The site on this DUF4160 domain-containing protein poses a problem of mixed chemistry: acidic and basic side chains lie among hydrophobic strand residues and exposed loop backbone. An antibody Fv has to cover the nonpolar parts while finding partners for the polar groups it takes out of water. All structures and binding outcomes here are computed, not measured.

Target: MGKLVQIGNIIIRVYANDHLPPHFHIITPDADALVDIATLEILKGKLPRKAEEAALEWAAQNRKLIAAEWNRTNPRFPIA

Starting Fv: VH: QVQLQESGPGLVKPSETLSLTCTVSGFSVSDDDWHWVRQAPGKGLEWLGVIDLNGRTTYNTPFTSRLTISVDTSKNQFSLKLSSVTAADTAVYYCARSGVDALDHWGQGTLVTVSS VL: EIVLTQSPDFQSVTPKEKVTITCRASQSVEELLHWYQQKPDQSPKLLIKHASLLISGIPSRFSGSGSGTDFTLTINSLEAEDAATYYCQQSKTDLWTFGQGTKLEIK

This is the structural model for those sequences.
Amino acid sequence: MGKLVQIGNIIIRVYANDHLPPHFHIITPDADALVDIATLEILKGKLPRKAEEAALEWAAQNRKLIAAEWNRTNPRFPIA
Amino acid sequence: QVQLQESGPGLVKPSETLSLTCTVSGFSVSDDDWHWVRQAPGKGLEWLGVIDLNGRTTYNTPFTSRLTISVDTSKNQFSLKLSSVTAADTAVYYCARSGVDALDHWGQGTLVTVSS
Amino acid sequence: EIVLTQSPDFQSVTPKEKVTITCRASQSVEELLHWYQQKPDQSPKLLIKHASLLISGIPSRFSGSGSGTDFTLTINSLEAEDAATYYCQQSKTDLWTFGQGTKLEIK
Repeated sequence: MGKLVQIGNIIIRVYANDHLPPHFHIITPDADALVDIATLEILKGKLPRKAEEAALEWAAQNRKLIAAEWNRTNPRFPIA
Repeated sequence: QVQLQESGPGLVKPSETLSLTCTVSGFSVSDDDWHWVRQAPGKGLEWLGVIDLNGRTTYNTPFTSRLTISVDTSKNQFSLKLSSVTAADTAVYYCARSGVDALDHWGQGTLVTVSS
Repeated sequence: EIVLTQSPDFQSVTPKEKVTITCRASQSVEELLHWYQQKPDQSPKLLIKHASLLISGIPSRFSGSGSGTDFTLTINSLEAEDAATYYCQQSKTDLWTFGQGTKLEIK
């Protein structure tokens, strides 16, 4: 499935066979963003400030979970 | 408030180059991905291509040799050039925006007719 | 290239009925499938992104479901203003594609 968590109306997930660099998606009703797993920097998209803060705070505390799900769904491009 | 507005000639002769500009307000063209989509009269939507926030372009397969999408950041615009047009290129042309995935903002569309 | 095939091509519908439109992808797009409404002589409007996420301002009678290859747009109690052509679109690959469209008309 690739879905990692839902925080209110914020969905954090990965997709299978996705492109590099390793990243996850933050999805809200009105805005989406791609975030680099290694750096937690936004690669593409813009989010409302509160959604960004909540999602990145969760991501910072769950890096291993995110990396494991990326590796499971993107076995061609594993994170060490 | 984001607005997209297409502009350009409504009539283009066969074999010439169709040239359209999309003027963006409310967002910077440097921050998002910018698409062209067209719709021939009575037909469905056809995705033409995109220029991403890094200036990389991706074009739909039938258009790879004829289509150029570019950005002018000083005017906050992006443009389409489609060379060697025929009557089959007659369509309403839409500019559109995406951040990551879906096309969440669209221009009003402009009809371009290819005719002698 | 991922081909999206919508069904039906055309449907004549009565107000207050439930309407179901399907979109089938030639290969998995996961949840990266989006729905647009285009009323006559208007630009398309995004209704639903990521298969099931309703865009702000879109009436709750619209809903979407599905993942992988099979997707459904549902209008739970059709209103006259819903007469339009509906398109699905995938963003799983770099070459975005639209379905051929489904036209809904009022009987």

Numbering is sequential along each chain. H: and L: mark the binder's heavy and light chains, and unprefixed residues belong to the target.

At the start, H:V100 lies against D32, A33, L34 and K44, while H:D31 and H:D33 pair with K46 and K44, respectively. L:K49 and L:H50 converge on D32, L:E30 and L:L32 cover Y15, and L:E31 pairs with R13. Each design mutates the best so far, the incumbent, and is compared with it.

The first design, H:D33L with L:S56N, ranks far worse than the start. It yields no reliable pose, so its contacts are unknown. Leucine cannot keep the salt bridge to K44, a plausible cost, but the serine that hydrogen-bonds to D30 changes too.

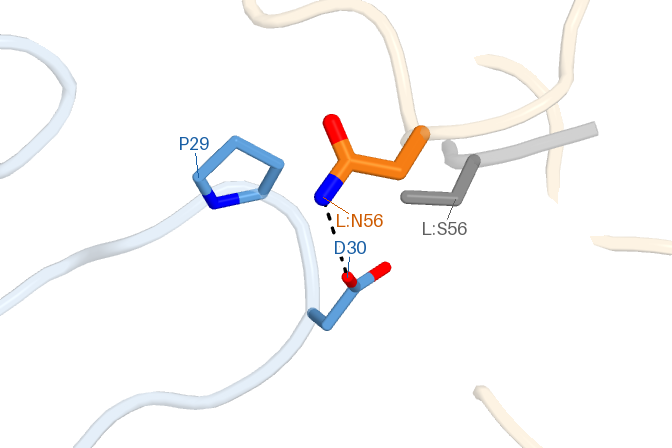
L:S56N beside P29 and D30, with the old side chain gray, the new one orange and target residues blue. Only one of the repeated predictions is pictured each time, with dashes for its possible hydrogen bonds; the description keeps to bonds found in a majority of the models.

Pairing L:E30Q with L:S56N is predicted to impair binding. Both positions keep their contacts, with Y15 and A16 and with D30, respectively. Elsewhere, L:K49 loses its hydrogen bond to the P29 backbone and L:L53 leaves I11, which may outweigh a new bond from L:K92 to the N17 backbone.

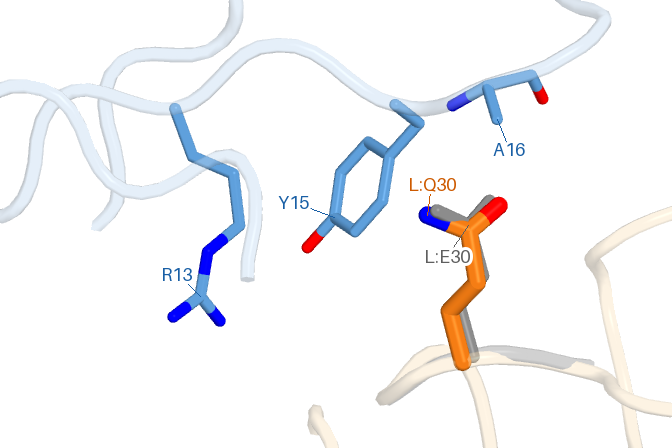
L:E30Q with R13, Y15 and A16.

H:L103F with L:I55L scores above the start and becomes the incumbent. Neither residue at H:103 steadily contacts the target, and L:L55 merely grazes D30 as well as P29. The contacts do not explain the gain or divide it between the mutations.

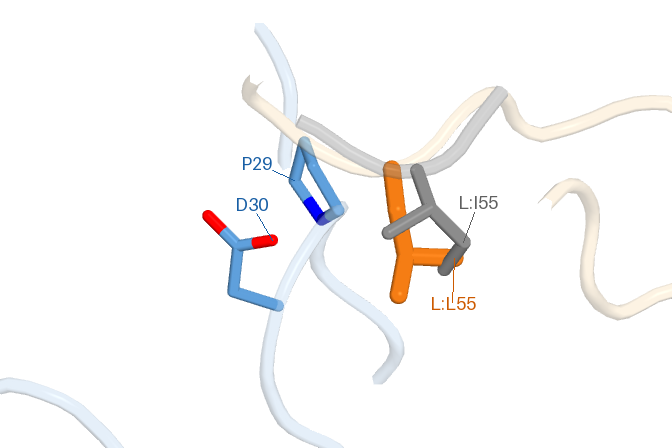
L:I55L near P29 and D30.

With L:K49Y and L:S56R, the predicted effect is strongly negative, and the Fv cannot be placed with confidence. The framework lysine normally bonds to the backbone of T28 and P29 and forms a salt bridge with D32. Removing its charge is a likely cause, though the bulky arginine may also disturb the bonds to D30.

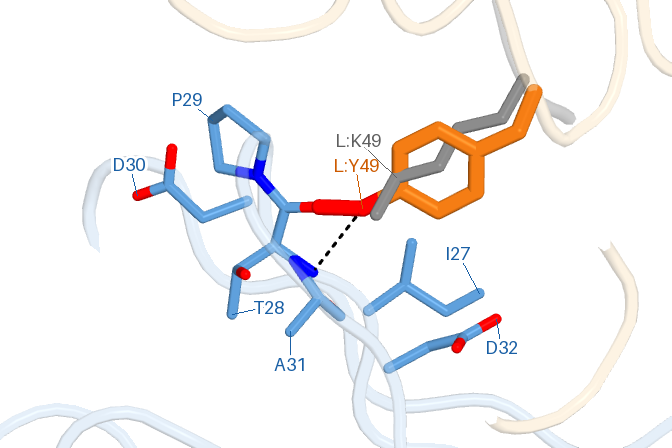
L:K49Y alongside the stretch from I27 to D32.

H:V100L plus L:E30Q scores far below the incumbent. Leucine touches the same four residues as valine, but H:D33 no longer packs against K44, nor L:Q30 against A16. A longer side chain at H:100 may displace its neighbours, although these small losses hardly account for the drop.

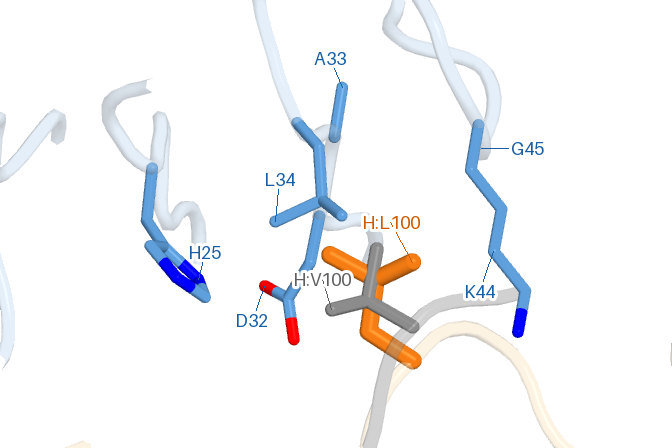
H:V100L among H25, D32, A33, L34 and K44.

H:G99Q alone is predicted to improve binding and is carried forward. Where glycine only brushes K44, glutamine rests on A31 and hydrogen-bonds to the backbone of D32 and K46. Its amide can both donate and accept, which probably suits it to bridging these two segments.

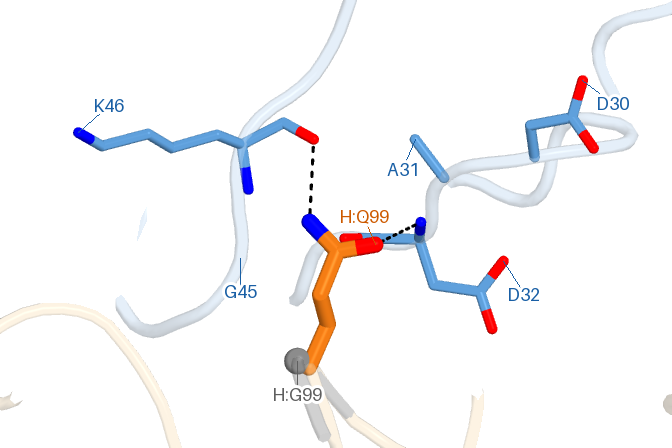
H:G99Q with A31, D32, G45 and K46.

The design carrying L:L32Y and L:L54D ranks far worse, and no dependable complex emerges. In the incumbent, L:L32 sits against Y15, whereas L:L54 scarcely reaches P29. Crowding at Y15 and the added negative charge are both possible causes.

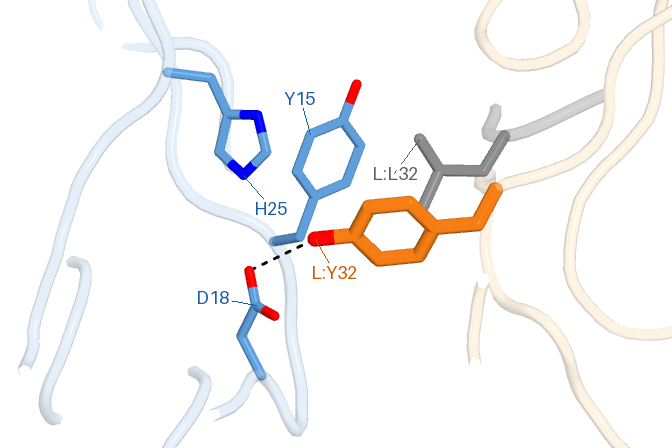
L:L32Y near Y15, D18 and H25.

H:A102D ranks better and joins the incumbent. Alanine has no steady contact, and aspartate puts a second CDR-H3 carboxylate, after H:D101, near D32, which should be repulsive. L:H50 does gain packing against Y15, so the benefit may be indirect; the aspartate's own contacts do not explain it.

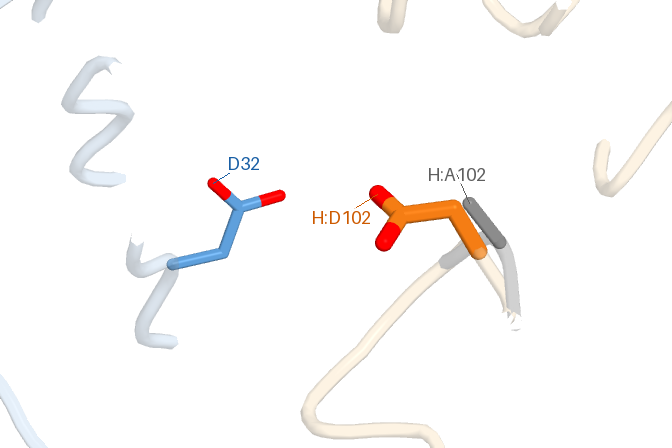
H:A102D beside D32.

L:L54Q leaves the ranking about unchanged and is not kept. Either side chain only skims P29. L:L53 trades I11 for P29 and L:H50 loses its Y15 packing, apparently at little net cost.

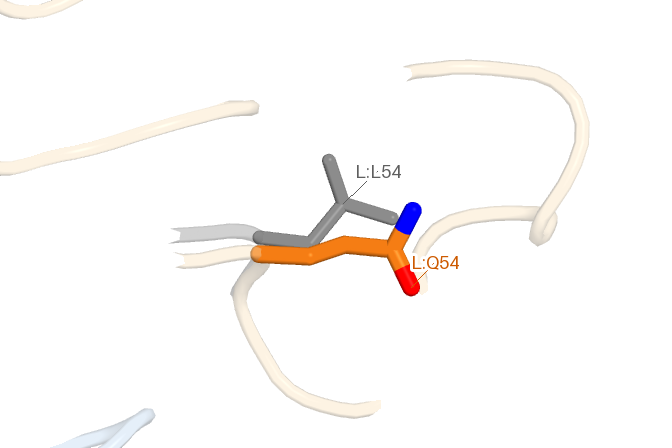
L:L54Q, with no target residue close enough to draw.

With H:Q99E, the modelled interface deteriorates. The glutamine's packing on A31 and G45 and both backbone hydrogen bonds give way to glancing contacts, and L:H50 stops packing on Y15. Glutamate has nearly the same shape, so the likely trouble is its lack of a donor or its charge near D30 and D32.

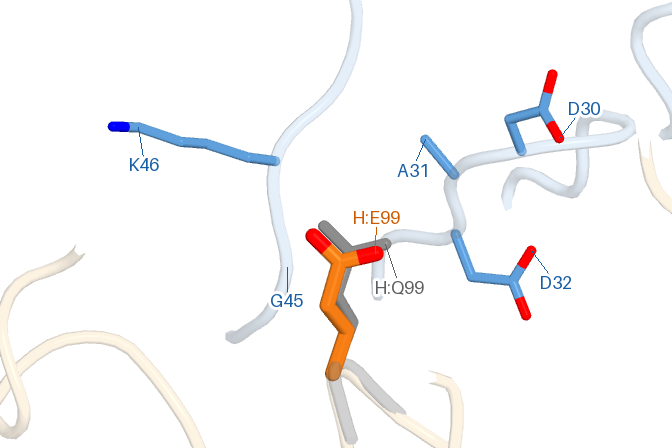
H:Q99E among D30, A31, D32, G45 and K46.

Combining L:L32Y with L:L53I is predicted to impair binding severely. Contacts are gained: tyrosine hydrogen-bonds to D18 and H25, and isoleucine reaches I27. However, L:E30 loses its Y15 packing and its bond to the A16 backbone, and H:L53 leaves K44. The larger ring may win its new partners by disturbing the existing fit.

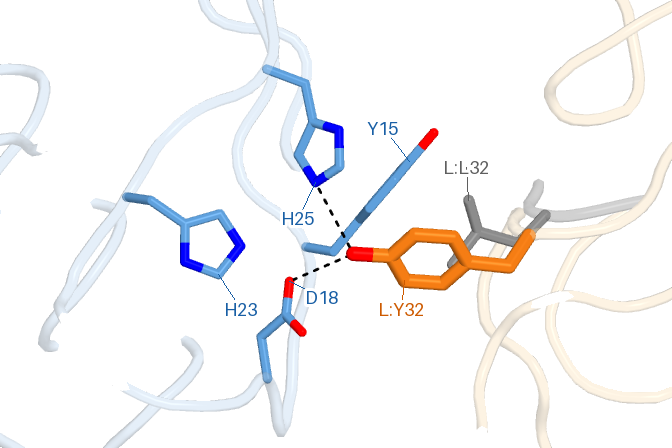
L:L32Y with Y15, D18, H23 and H25.

The single mutation L:H50R scores far below the incumbent. Arginine keeps the contacts with Y15 and I27 and turns the hydrogen bond to D32 into a salt bridge, which looks attractive on paper. But L:E31 now presses on R13 and Y15, and L:E30 loses its A16 packing, suggesting that this space suits a compact ring better than a long cation.

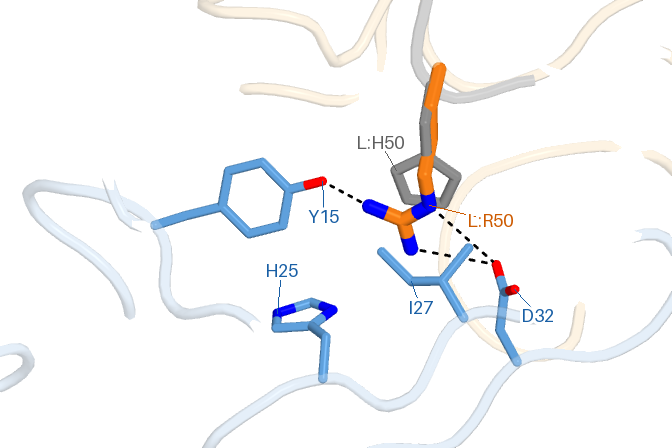
L:H50R among Y15, H25, I27 and D32.

For L:L32I with L:L54R, the predicted effect is negative. Isoleucine still meets Y15, and arginine stays at the fringe of P29. L:L53 shifts from I11 to T28 and P29, and H:L53 loses K44, so the cost may lie in how the Fv is seated.

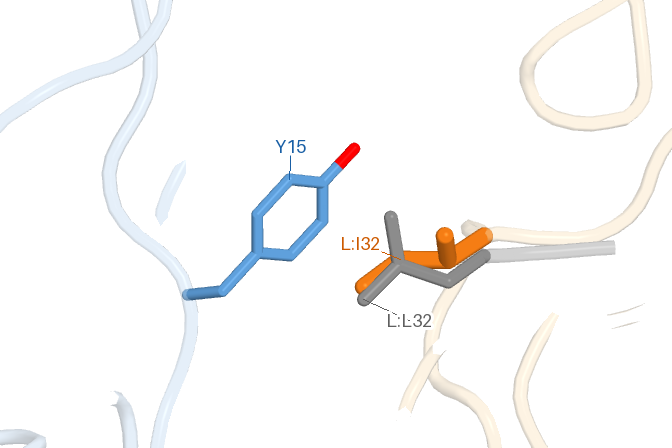
L:L32I beside Y15.

L:V29I scores about level with the incumbent, which stays. Neither side chain at this CDR-L1 position makes a lasting target contact, and the one loss, L:H50 packing on Y15, seems to matter little here.

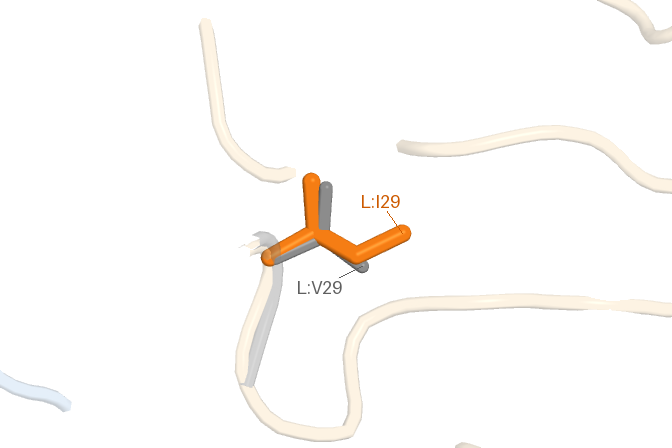
L:V29I, with no target residue within drawing range.

Under L:L32G and L:K49S, the modelled interface deteriorates sharply. Glycine all but abandons Y15, and serine loses the lysine's salt bridge and backbone bonds. L:H50 also lets go of Y15, and H:Q99 of the D32 backbone, as though the two truncations leave neighbouring contacts unsupported.

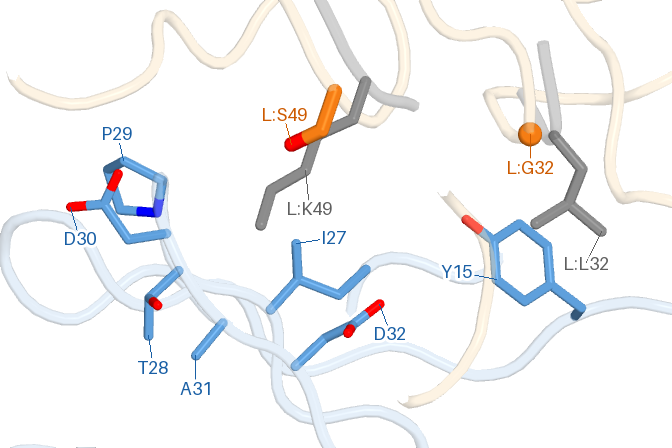
L:K49S and L:L32G with Y15 and the stretch from I27 to D32.

H:V100N together with L:E30M ranks far worse and gives no trustworthy pose. Asparagine puts a polar amide where valine covers A33 and L34, plausibly at a desolvation cost. Methionine removes a charge beside Y15 and A16, and its share cannot be separated.

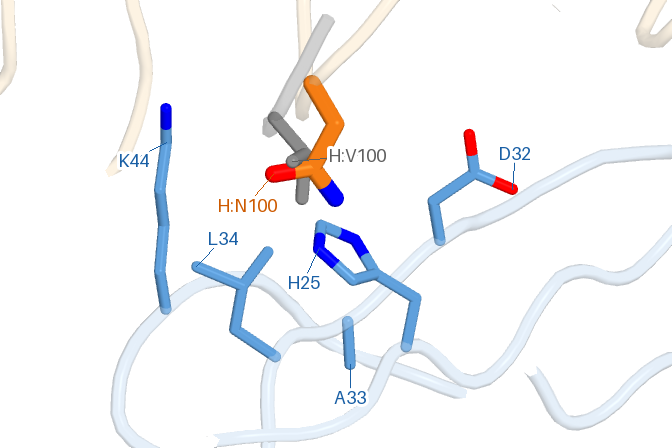
H:V100N near H25, D32, A33, L34 and K44.

H:Q99E with L:L55V scores below the incumbent. This time glutamate keeps both backbone bonds and the G45 contact, though not the packing on A31, while valine remains peripheral. L:H50 loses its Y15 packing and L:L53 moves off I11. Since both glutamate designs fall behind, charge or the missing A31 packing seems a better explanation than hydrogen bonding alone.

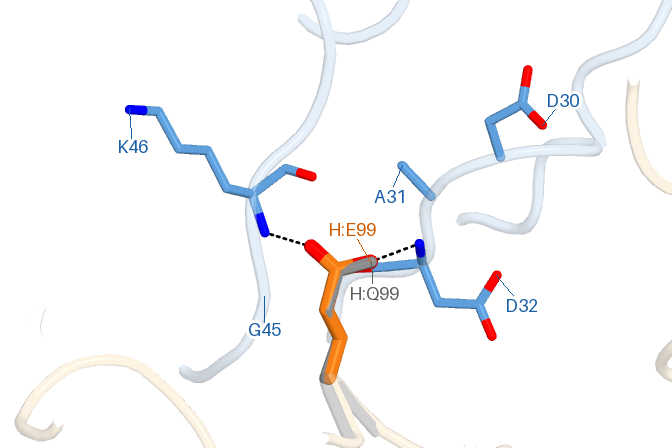
H:Q99E beside D30, A31, D32, G45 and K46.

The predicted effect of H:D31K with H:Q99Y is strongly negative, and the pose is unresolved. H:D31 no longer has a steady target contact in the incumbent, so suspicion falls on exchanging the bridging glutamine for a bulky ring. A lysine facing the basic K44–K46 loop could contribute as well.

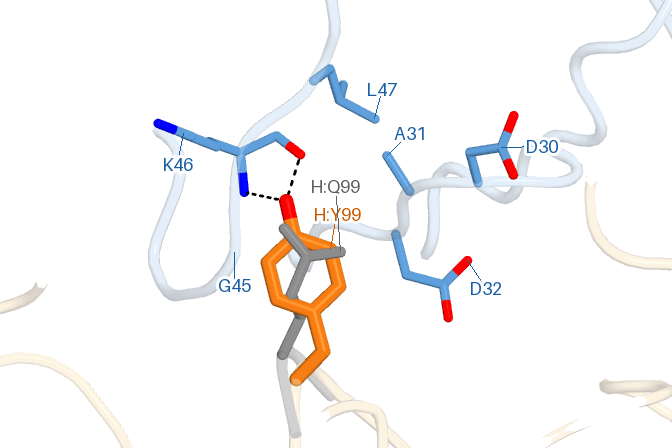
H:Q99Y with D30 to D32 and G45 to L47.

The best design overall carries H:G99Q, H:A102D, H:L103F and L:I55L. It ranks far better than the start, and its interface is predicted with confidence.

Final Fv: VH: QVQLQESGPGLVKPSETLSLTCTVSGFSVSDDDWHWVRQAPGKGLEWLGVIDLNGRTTYNTPFTSRLTISVDTSKNQFSLKLSSVTAADTAVYYCARSQVDDFDHWGQGTLVTVSS VL: EIVLTQSPDFQSVTPKEKVTITCRASQSVEELLHWYQQKPDQSPKLLIKHASLLLSGIPSRFSGSGSGTDFTLTINSLEAEDAATYYCQQSKTDLWTFGQGTKLEIK

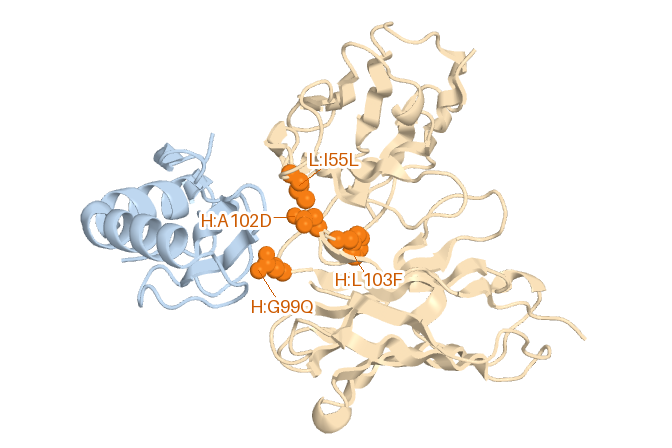
The final complex, with the target pale blue, the binder pale orange and the side chains that differ from the start as orange spheres.

The predictions favor a binder that surrounds D32 with well-fitted partners: lysine at L:49 for the salt bridge and nearby backbone, compact histidine at L:50, and neutral glutamine at H:99 linking the D32 and K46 backbones. They also favor modest aliphatic side chains, valine at H:100 and leucine at L:32. Around these, the preferred design keeps H:D33 and L:E31 opposite K44 and R13, L:E30 on Y15 and A16, and L:S56 on D30. Among these positions, only H:99 and L:50 are tested singly. Aspartate at H:102 and the pair H:F103 and L:L55 are favored for reasons the contacts leave open.

The changes to avoid, on these predictions, are glutamate at H:99, arginine at L:50 and, less certainly, replacing L:K49 or H:D33 or altering the size, shape or polarity of H:V100 and L:L32. An added hydrogen bond or salt bridge appears to be a poor trade when it unsettles the packing around Y15 and A16.